Substitutions in a minibinder against a Micrococcales cation transporter

The target was a cation transporter from Micrococcales, possibly a single domain of it.

Target sequence: MENAPQGLDMAEVREHILALPHVIDVHDLHASLVASGTPVLSAHVTVEDSCMTDGHAATILAELQRCVAEHFDVSVEHSTFQIEPAAHRDQESIPH

Starting minibinder sequence: SLADEARIREYVAQAYKNVELNAKSPEARRMATEIIEKFVATGTDDVDGLFREIESKPFSEEDRTAIRIIKIKLHEIVRIRARMRAAAQ

The predicted pose of the binder on its target:
């Protein structure tokens, strides 16, 4: 079991992200501290494909940022989230 | 607001979908479904009370994870309701 900076529970963070609507998966979730000691996150967040084509991805990102700031006191300004479609995860080796 | 009501419906739909996809034992599926149904029917804010019995059961870690994610979704609905009530003043 790995302890996160300042007692941040990474399993709990992951579960909160997974609870957001249209989120399918979270990977490469990492936490660190900025010079002030405030936690920052980076993650790849997989969402339903339809959310990428209807502009809903920006809404999901805003909600993700609010979620982590409210629940875990994370610096949204220094955190990085990559919103990805499920199909994108498979496209690097697309057969014909 | 209409946007908030749509968000609530979205969380409810996703909670049912989470049961279907991720809760494996028949008992966990039945109990989680009943919790969501009661939450919707009564409009209660007492999510912790709704989950007391299911959380006392010796489910697998896979089922426990599914149950925790569903509980988080219902807590988010309660937060949306609180914002809606505050905005109505």
């Amino acid at each position: 079991m790995e302890n996160a900076p300042q007692g941040l529970d990474m399993a709990e963070v992951r579960e909160h992200i997974l609870a957001l609507p249209h989120v399918i998966d979270v990977h490469d979730l990492h936490a660190s501290l900025v010079a002030s000691g405030t936690p920052v996150l980076s993650a790849h967040v997989t969402v339903e494909d339809s959310c990428m084509t209807d502009g809903h991805a920006a809404t999901i990102l805003a909600e993700l940022q609010r979620c982590v700031a409210e629940h875990f006191d994370v610096s949204v300004e220094h955190s990085t989230f990559q919103i990805e479609p499920a199909a994108h995860r498979d496209q690097e080796s697309i057969p014909h | 607001s209409l946007a908030d009501e749509a968000r609530i419906r979205e969380y409810v739909a996703q909670a049912y979908k989470n049961v279907e996809l991720n809760a494996k034992s028949p008992e966990a599926r039945r109990m989680a479904t009943e919790i969501i149904e009661k939450f919707v029917a009564t409009g209660t804010d007492d999510v912790d009370g709704l989950f007391r019995e299911i959380e006392s059961k010796p489910f697998s870690e896979e089922d426990r994870t599914a149950i925790r994610i569903i509980k988080i979704k219902l807590h988010e609905i309660v937060r949306i309701r609180a914002r809606m009530r505050a905005a109505a003043q």

Nothing here rests on binding measurements; every structure and every effect is a prediction.

With I69Y in place, the binder was predicted to fall far below the running best, at this point the starting design. Binder I69, on helix 4, had rested against target E15, L18 and A19. The mutant could not be placed reliably on the target, which suggested that a tyrosine ring was too bulky for this helical surface.

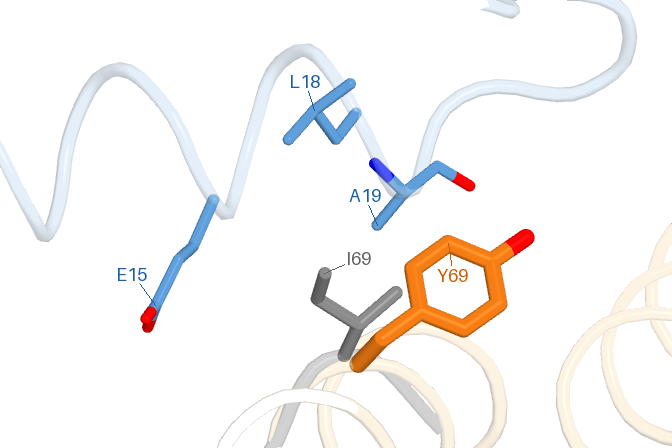
I69Y laid onto the earlier design's pose beside target E15, L18 and A19, with the old side chain gray, the new one orange and the target's residues blue. The close-ups each come from a single predicted structure, whose polar contacts are dashed; the discussion ignores those that don't recur across predictions.

Our calculations indicated that Y11N strongly disfavored complex formation. Binder Y11, on helix 1, had leaned on target P21, and the mutant had no dependable binding geometry. Aromatic rings sit well against proline, and a small polar asparagine probably could not replace that surface.

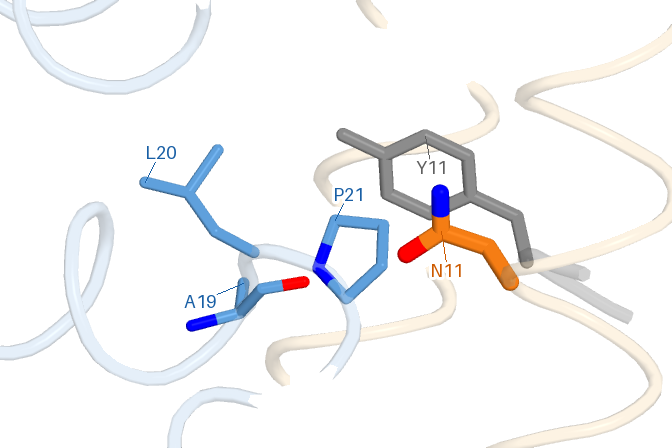
Y11N beside target A19, L20 and P21.

The predictions flagged I69L with R79M as probably looser than the running best. Leucine altered the shape facing target E15, L18 and A19, while methionine could not repeat the hydrogen bond from binder R79, also on helix 4, to target H71. No trustworthy complex emerged, and either substitution could have been responsible.

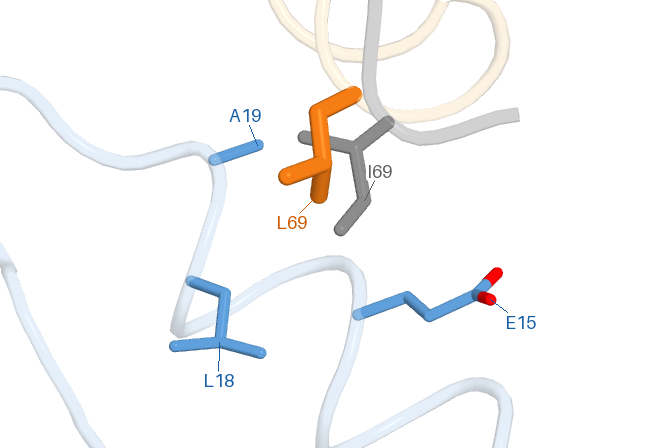
I69L beside target E15, L18 and A19.

Carrying E76W, the binder appeared in the model to do far worse than the running best. Binder E76, on helix 4, had been hydrogen-bonded to target H71. Tryptophan replaced its carboxylate with a large ring system, and the mutant's placement became uncertain. The lost bond, the added bulk or both may have mattered.

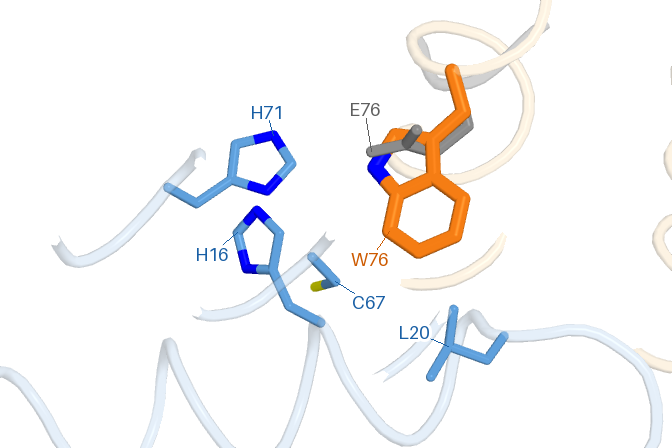
E76W beside target H16, L20, C67 and H71.

Calculations indicated that N22R favored complex formation. Binder N22, on helix 1, had made no lasting contact. Arginine reached the target backbone at L18, V23 and I24, formed hydrogen bonds there and lay against L18. Its length and its guanidinium donors plausibly suited exposed backbone carbonyls. Binder Q14 also gained a hydrogen bond to target H22, and binder K73 gained one to the backbone of target L20. This mutant became the running best.

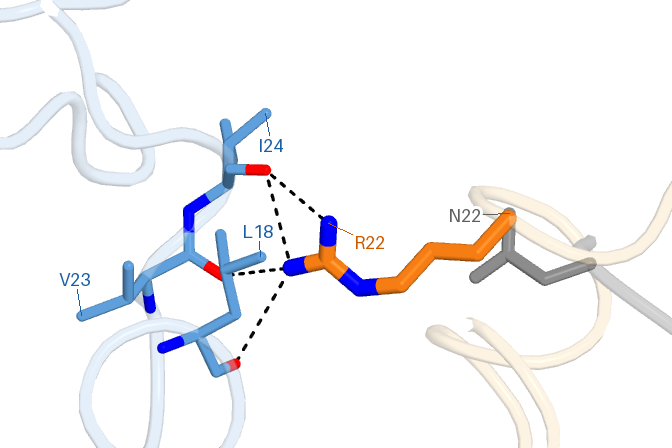
N22R beside target L18, V23 and I24.

Q14K was flagged as probably much looser than the running best, with no clear binding mode predicted. Binder Q14, on helix 1, had touched target P21 and H22 and hydrogen-bonded to both the backbone and side chain of H22. A glutamine amide can donate and accept hydrogen bonds, whereas lysine only donates, so it may have been a poor match for this loop.

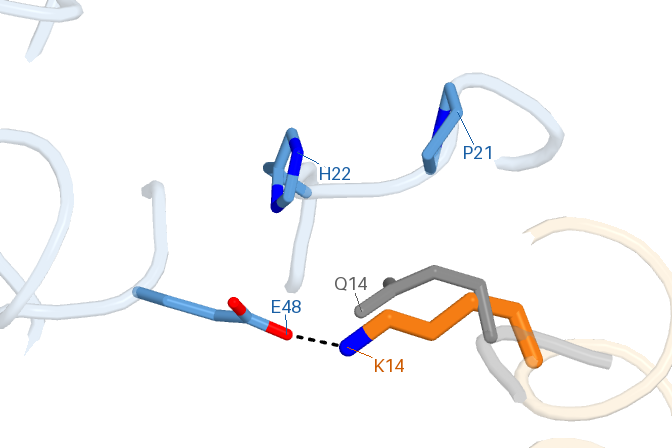
Q14K beside target P21, H22 and E48.

With A13P and K73R together, the binder was predicted to outbind the running best. Position 13, on binder helix 1, stayed out of steady contact. On helix 4, R73 kept the lysine's hydrogen bonds to the backbone of target A19 and L20, but lay against L20 and P21 instead of A19. That shift may have helped, although an indirect effect of proline on the helix could not be excluded. Both substitutions were carried forward.

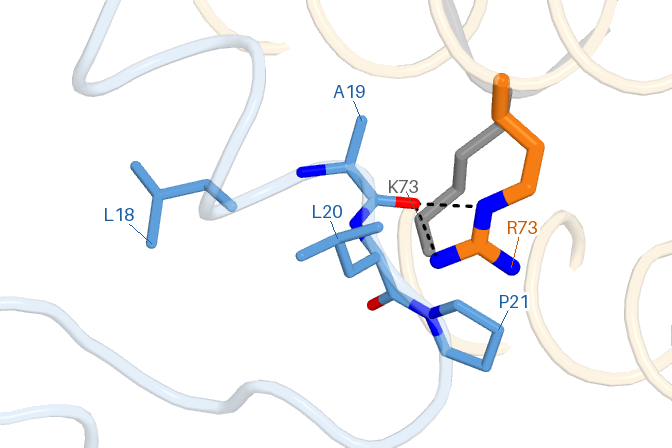
K73R beside target L18, A19, L20 and P21.

By our calculations, R7H with R22E strongly disfavored complex formation. On binder helix 1, H7 traded a salt bridge with target E63 for a hydrogen bond, and E22 lost the arginine's hold on target L18, V23 and I24. A carboxylate cannot donate to backbone carbonyls, which offered a likely explanation, though the substitutions were not separated. Binder Y11 also lost a hydrogen bond to target E63, and binder L21 left target I24.

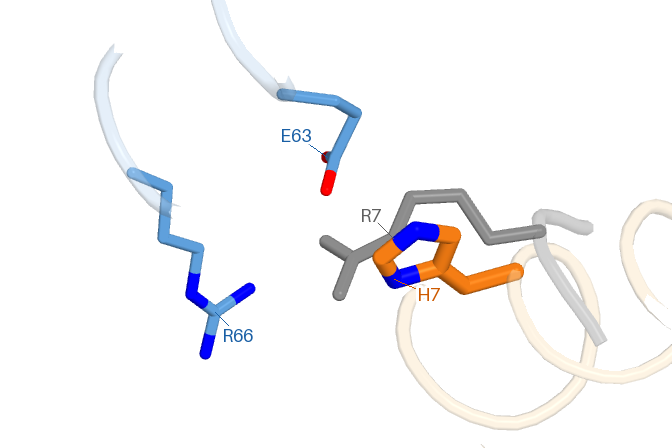
R7H beside target E63 and R66.

The model flagged R7K with I69L as probably far looser than the running best. Binder K7 preserved the salt bridge to target E63, but L69 no longer reached target A19. Binder L21 lost target I24, and binder R22 lost target L18. The contacts cast more suspicion on the leucine, which branches farther from the backbone than isoleucine, without isolating it.

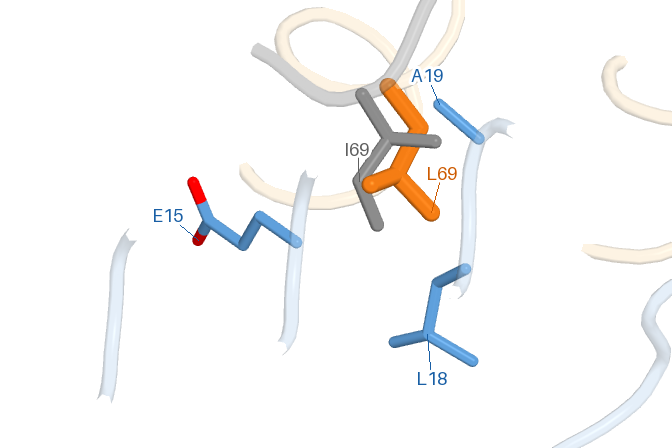
I69L beside target E15, L18 and A19.

With E10R and R22L in place, the binder was expected to underperform the running best by a wide margin. Binder E10, on helix 1, had hydrogen-bonded to target H22, and arginine reversed its charge. Leucine at binder position 22 had no side-chain donors for the target backbone. Because the complex could not be modelled with confidence, their separate effects remained unknown.

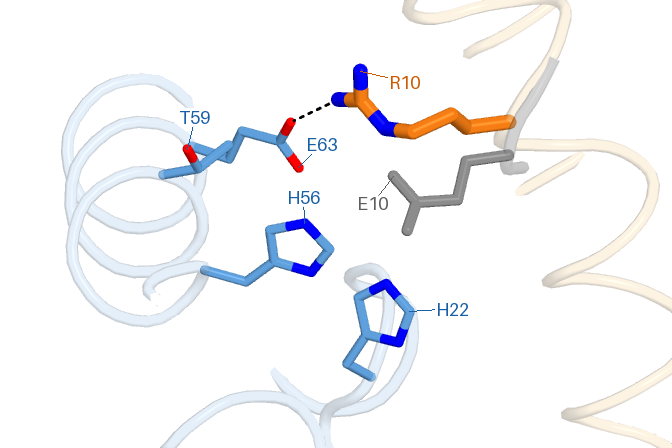
E10R beside target H22, H56, T59 and E63.

Our calculations showed Q14H with N18F strongly disfavoring the complex. Binder H14 kept its contact with target P21 and H22 and its bond to the H22 backbone, but lost the bond to that side chain. Binder F18, one helical turn along, only grazed target L18, so its ring gained little. Binder R22 found a salt bridge with target D25 but left target L18, and binder L21 left target I24. The two rings together may have displaced this end of helix 1.

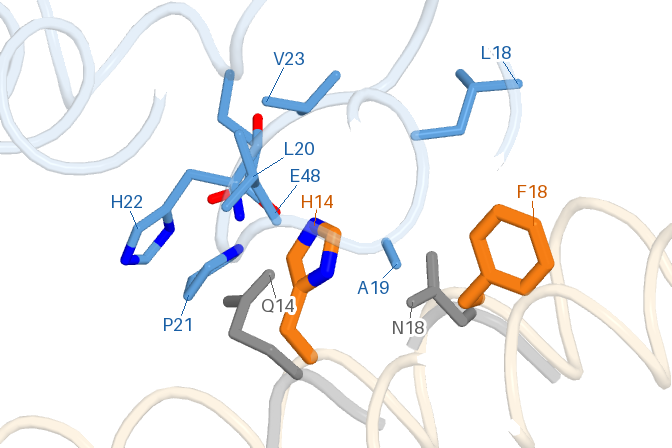
Q14H and N18F beside the target stretch from L18 to V23 and target E48.

R68K with I69R was flagged in the predictions as probably much looser than the running best. Binder R68, on helix 4, had formed a salt bridge with target E15. Lysine kept that charge, but arginine at 69 brought a long, charged side chain to the nonpolar target L18 and A19. That mismatch was a plausible but unproven cause, since no reliable arrangement was found.

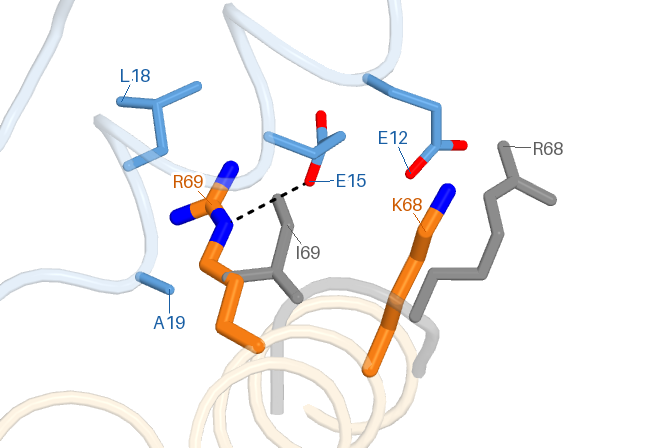
R68K and I69R beside target E12, E15, L18 and A19.

With I70V, the binder appeared in the model to match the running best. Neither residue at this helix 4 position had a steady contact with the target, which probably explained why removing a methyl group mattered little. Binder R73 lost its bond to the backbone of target L20 at no evident cost. The substitution was not retained.

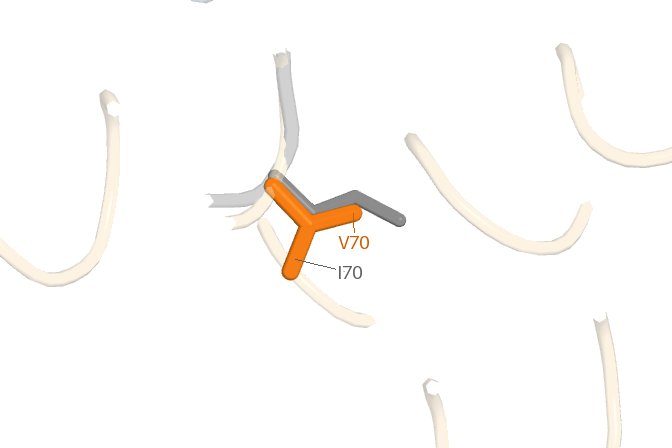
I70V, with no target residue close enough to be drawn.

Calculations indicated that I72L disfavored complex formation. Binder I72, on helix 4, had fitted against target E15, H16 and A19, whereas leucine touched only E15 and H16. The two side chains are isomers, so shape was the likely cause, with isoleucine's branch near the backbone better placed to meet the small alanine.

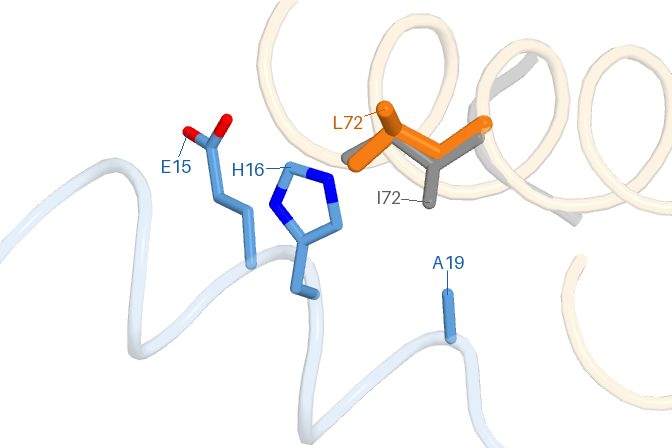
I72L beside target E15, H16 and A19.

The predictions flagged R7E with R73Q as probably indistinguishable from the running best. Binder E7 replaced the salt bridge to target E63 with a like-charge pairing, and binder Q73 gave up the backbone bonds to target A19 and L20, simply resting on A19. Binder Y11 and R22 also lost hydrogen bonds. These losses did not explain the even outcome. Either the contacts were dispensable or one substitution offset the other, and neither was kept.

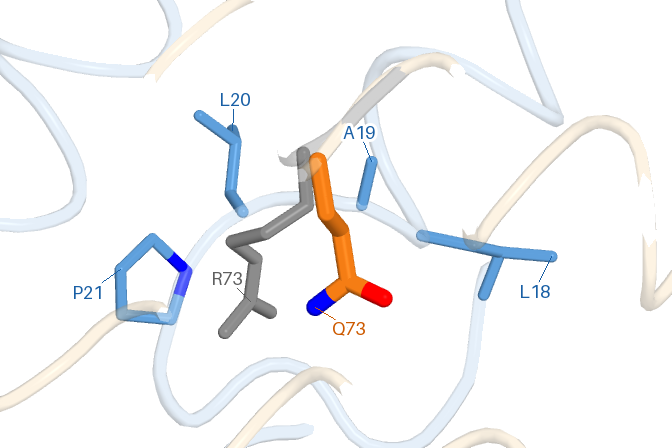
R73Q beside target L18, A19, L20 and P21.

With I72H in place, the binder was predicted to trail the running best badly. Like leucine, histidine kept contact with target E15 and H16 but lost A19. Its flat, polar ring probably suited the site even less than an aliphatic chain of the wrong shape.

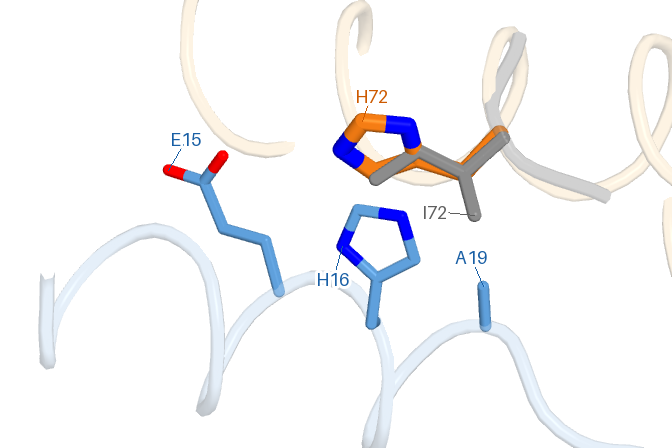
I72H beside target E15, H16 and A19.

Our calculations indicated that R73S strongly favored complex formation. Serine kept the hydrogen bond to the backbone of target A19 and gave up the arginine's contacts with L20 and P21. Meanwhile binder Y11 reached target L20, and binder Q14 gained contact with target A19 and a bond to the L18 backbone. Q14 let go of the target H22 side chain, and binder R22 lost its bond to the target L18 backbone. Removing a long side chain may have let helix 1 settle closer to the target loop, so the earlier gain with A13P and K73R did not mean that arginine was ideal. This mutant became the running best.

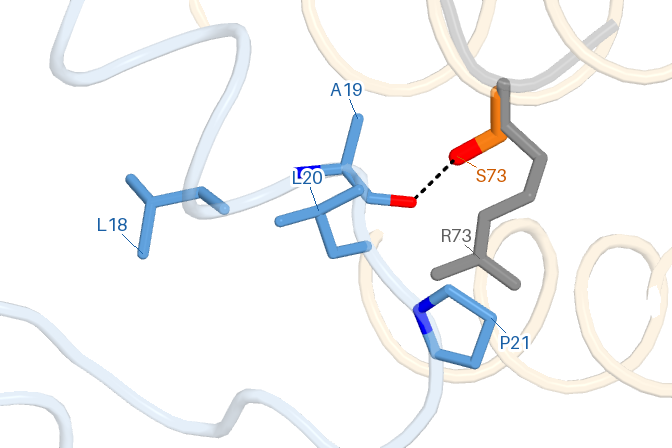
R73S beside target L18, A19, L20 and P21.

I69F was flagged as probably far looser than the running best in the modelled complex. Phenylalanine touched target E15 and L18 but missed A19. Binder K17 stopped leaning on target E48, binder L21 left target I24, and binder E76 came near the like-charged target E70. Together with the tyrosine mutant, this suggested that an aromatic ring here pushed the binder out of position.

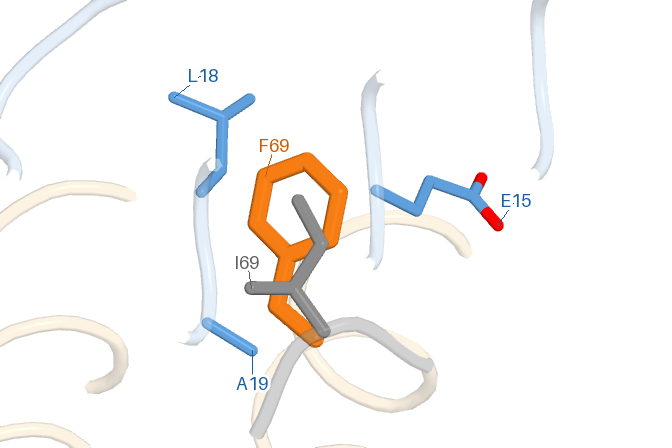
I69F beside target E15, L18 and A19.

With I69K, the binder was predicted to underperform the running best. Lysine also kept target E15 and L18 while losing A19, and formed no salt bridge with E15. Binder L21 again lost target I24, although binder Y11 gained contact with target E63. Flexibility may have made lysine less disruptive than a ring, but it apparently could not reproduce the isoleucine's fit.

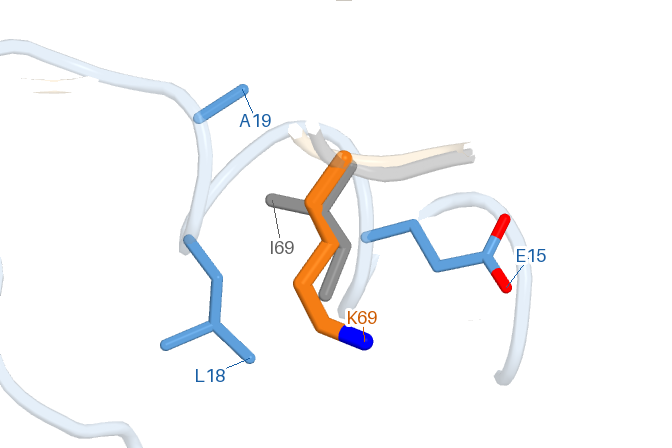
I69K beside target E15, L18 and A19.

The best design overall was the R73S mutant, which differed from the start by A13P, N22R and K73S. It was predicted to bind far better than the starting design, with a confidently modelled interface.

Final sequence: SLADEARIREYVPQAYKNVELRAKSPEARRMATEIIEKFVATGTDDVDGLFREIESKPFSEEDRTAIRIIKISLHEIVRIRARMRAAAQ

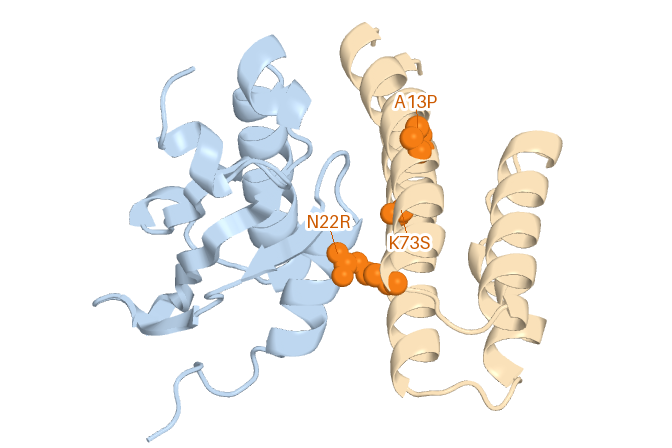
The whole final complex, with the target pale blue, the binder pale orange and the side chains that differ from the start as orange spheres.

Taken together, the predictions favored a binder that gripped the target helix around E15 to A19 and the stretch from L20 to I24 that followed it. Binder helix 4 needed isoleucine at 69 and 72, both touching target A19, and did best with a small serine at 73 bonded to that residue's backbone. Helix 1 was best served by an aromatic Y11 against target L20 and P21, a neutral Q14 amide bonding to the target backbone, and a long hydrogen-bond donor, R22, reaching the backbone of target I24.

Around this center, the favored design paired binder E76 with target H71, and binder R68, R79 and K17 with target E15, E70 and E48, respectively. Of these, only E76 was changed alone. The salt bridge from binder R7 to target E63 appeared dispensable in at least one combination, and position 70 tolerated valine. The predictions argued against rings, charges or even leucine at 69, leucine or histidine at 72, asparagine at 11, lysine at 14 and tryptophan at 76, and against giving up the arginine at 22.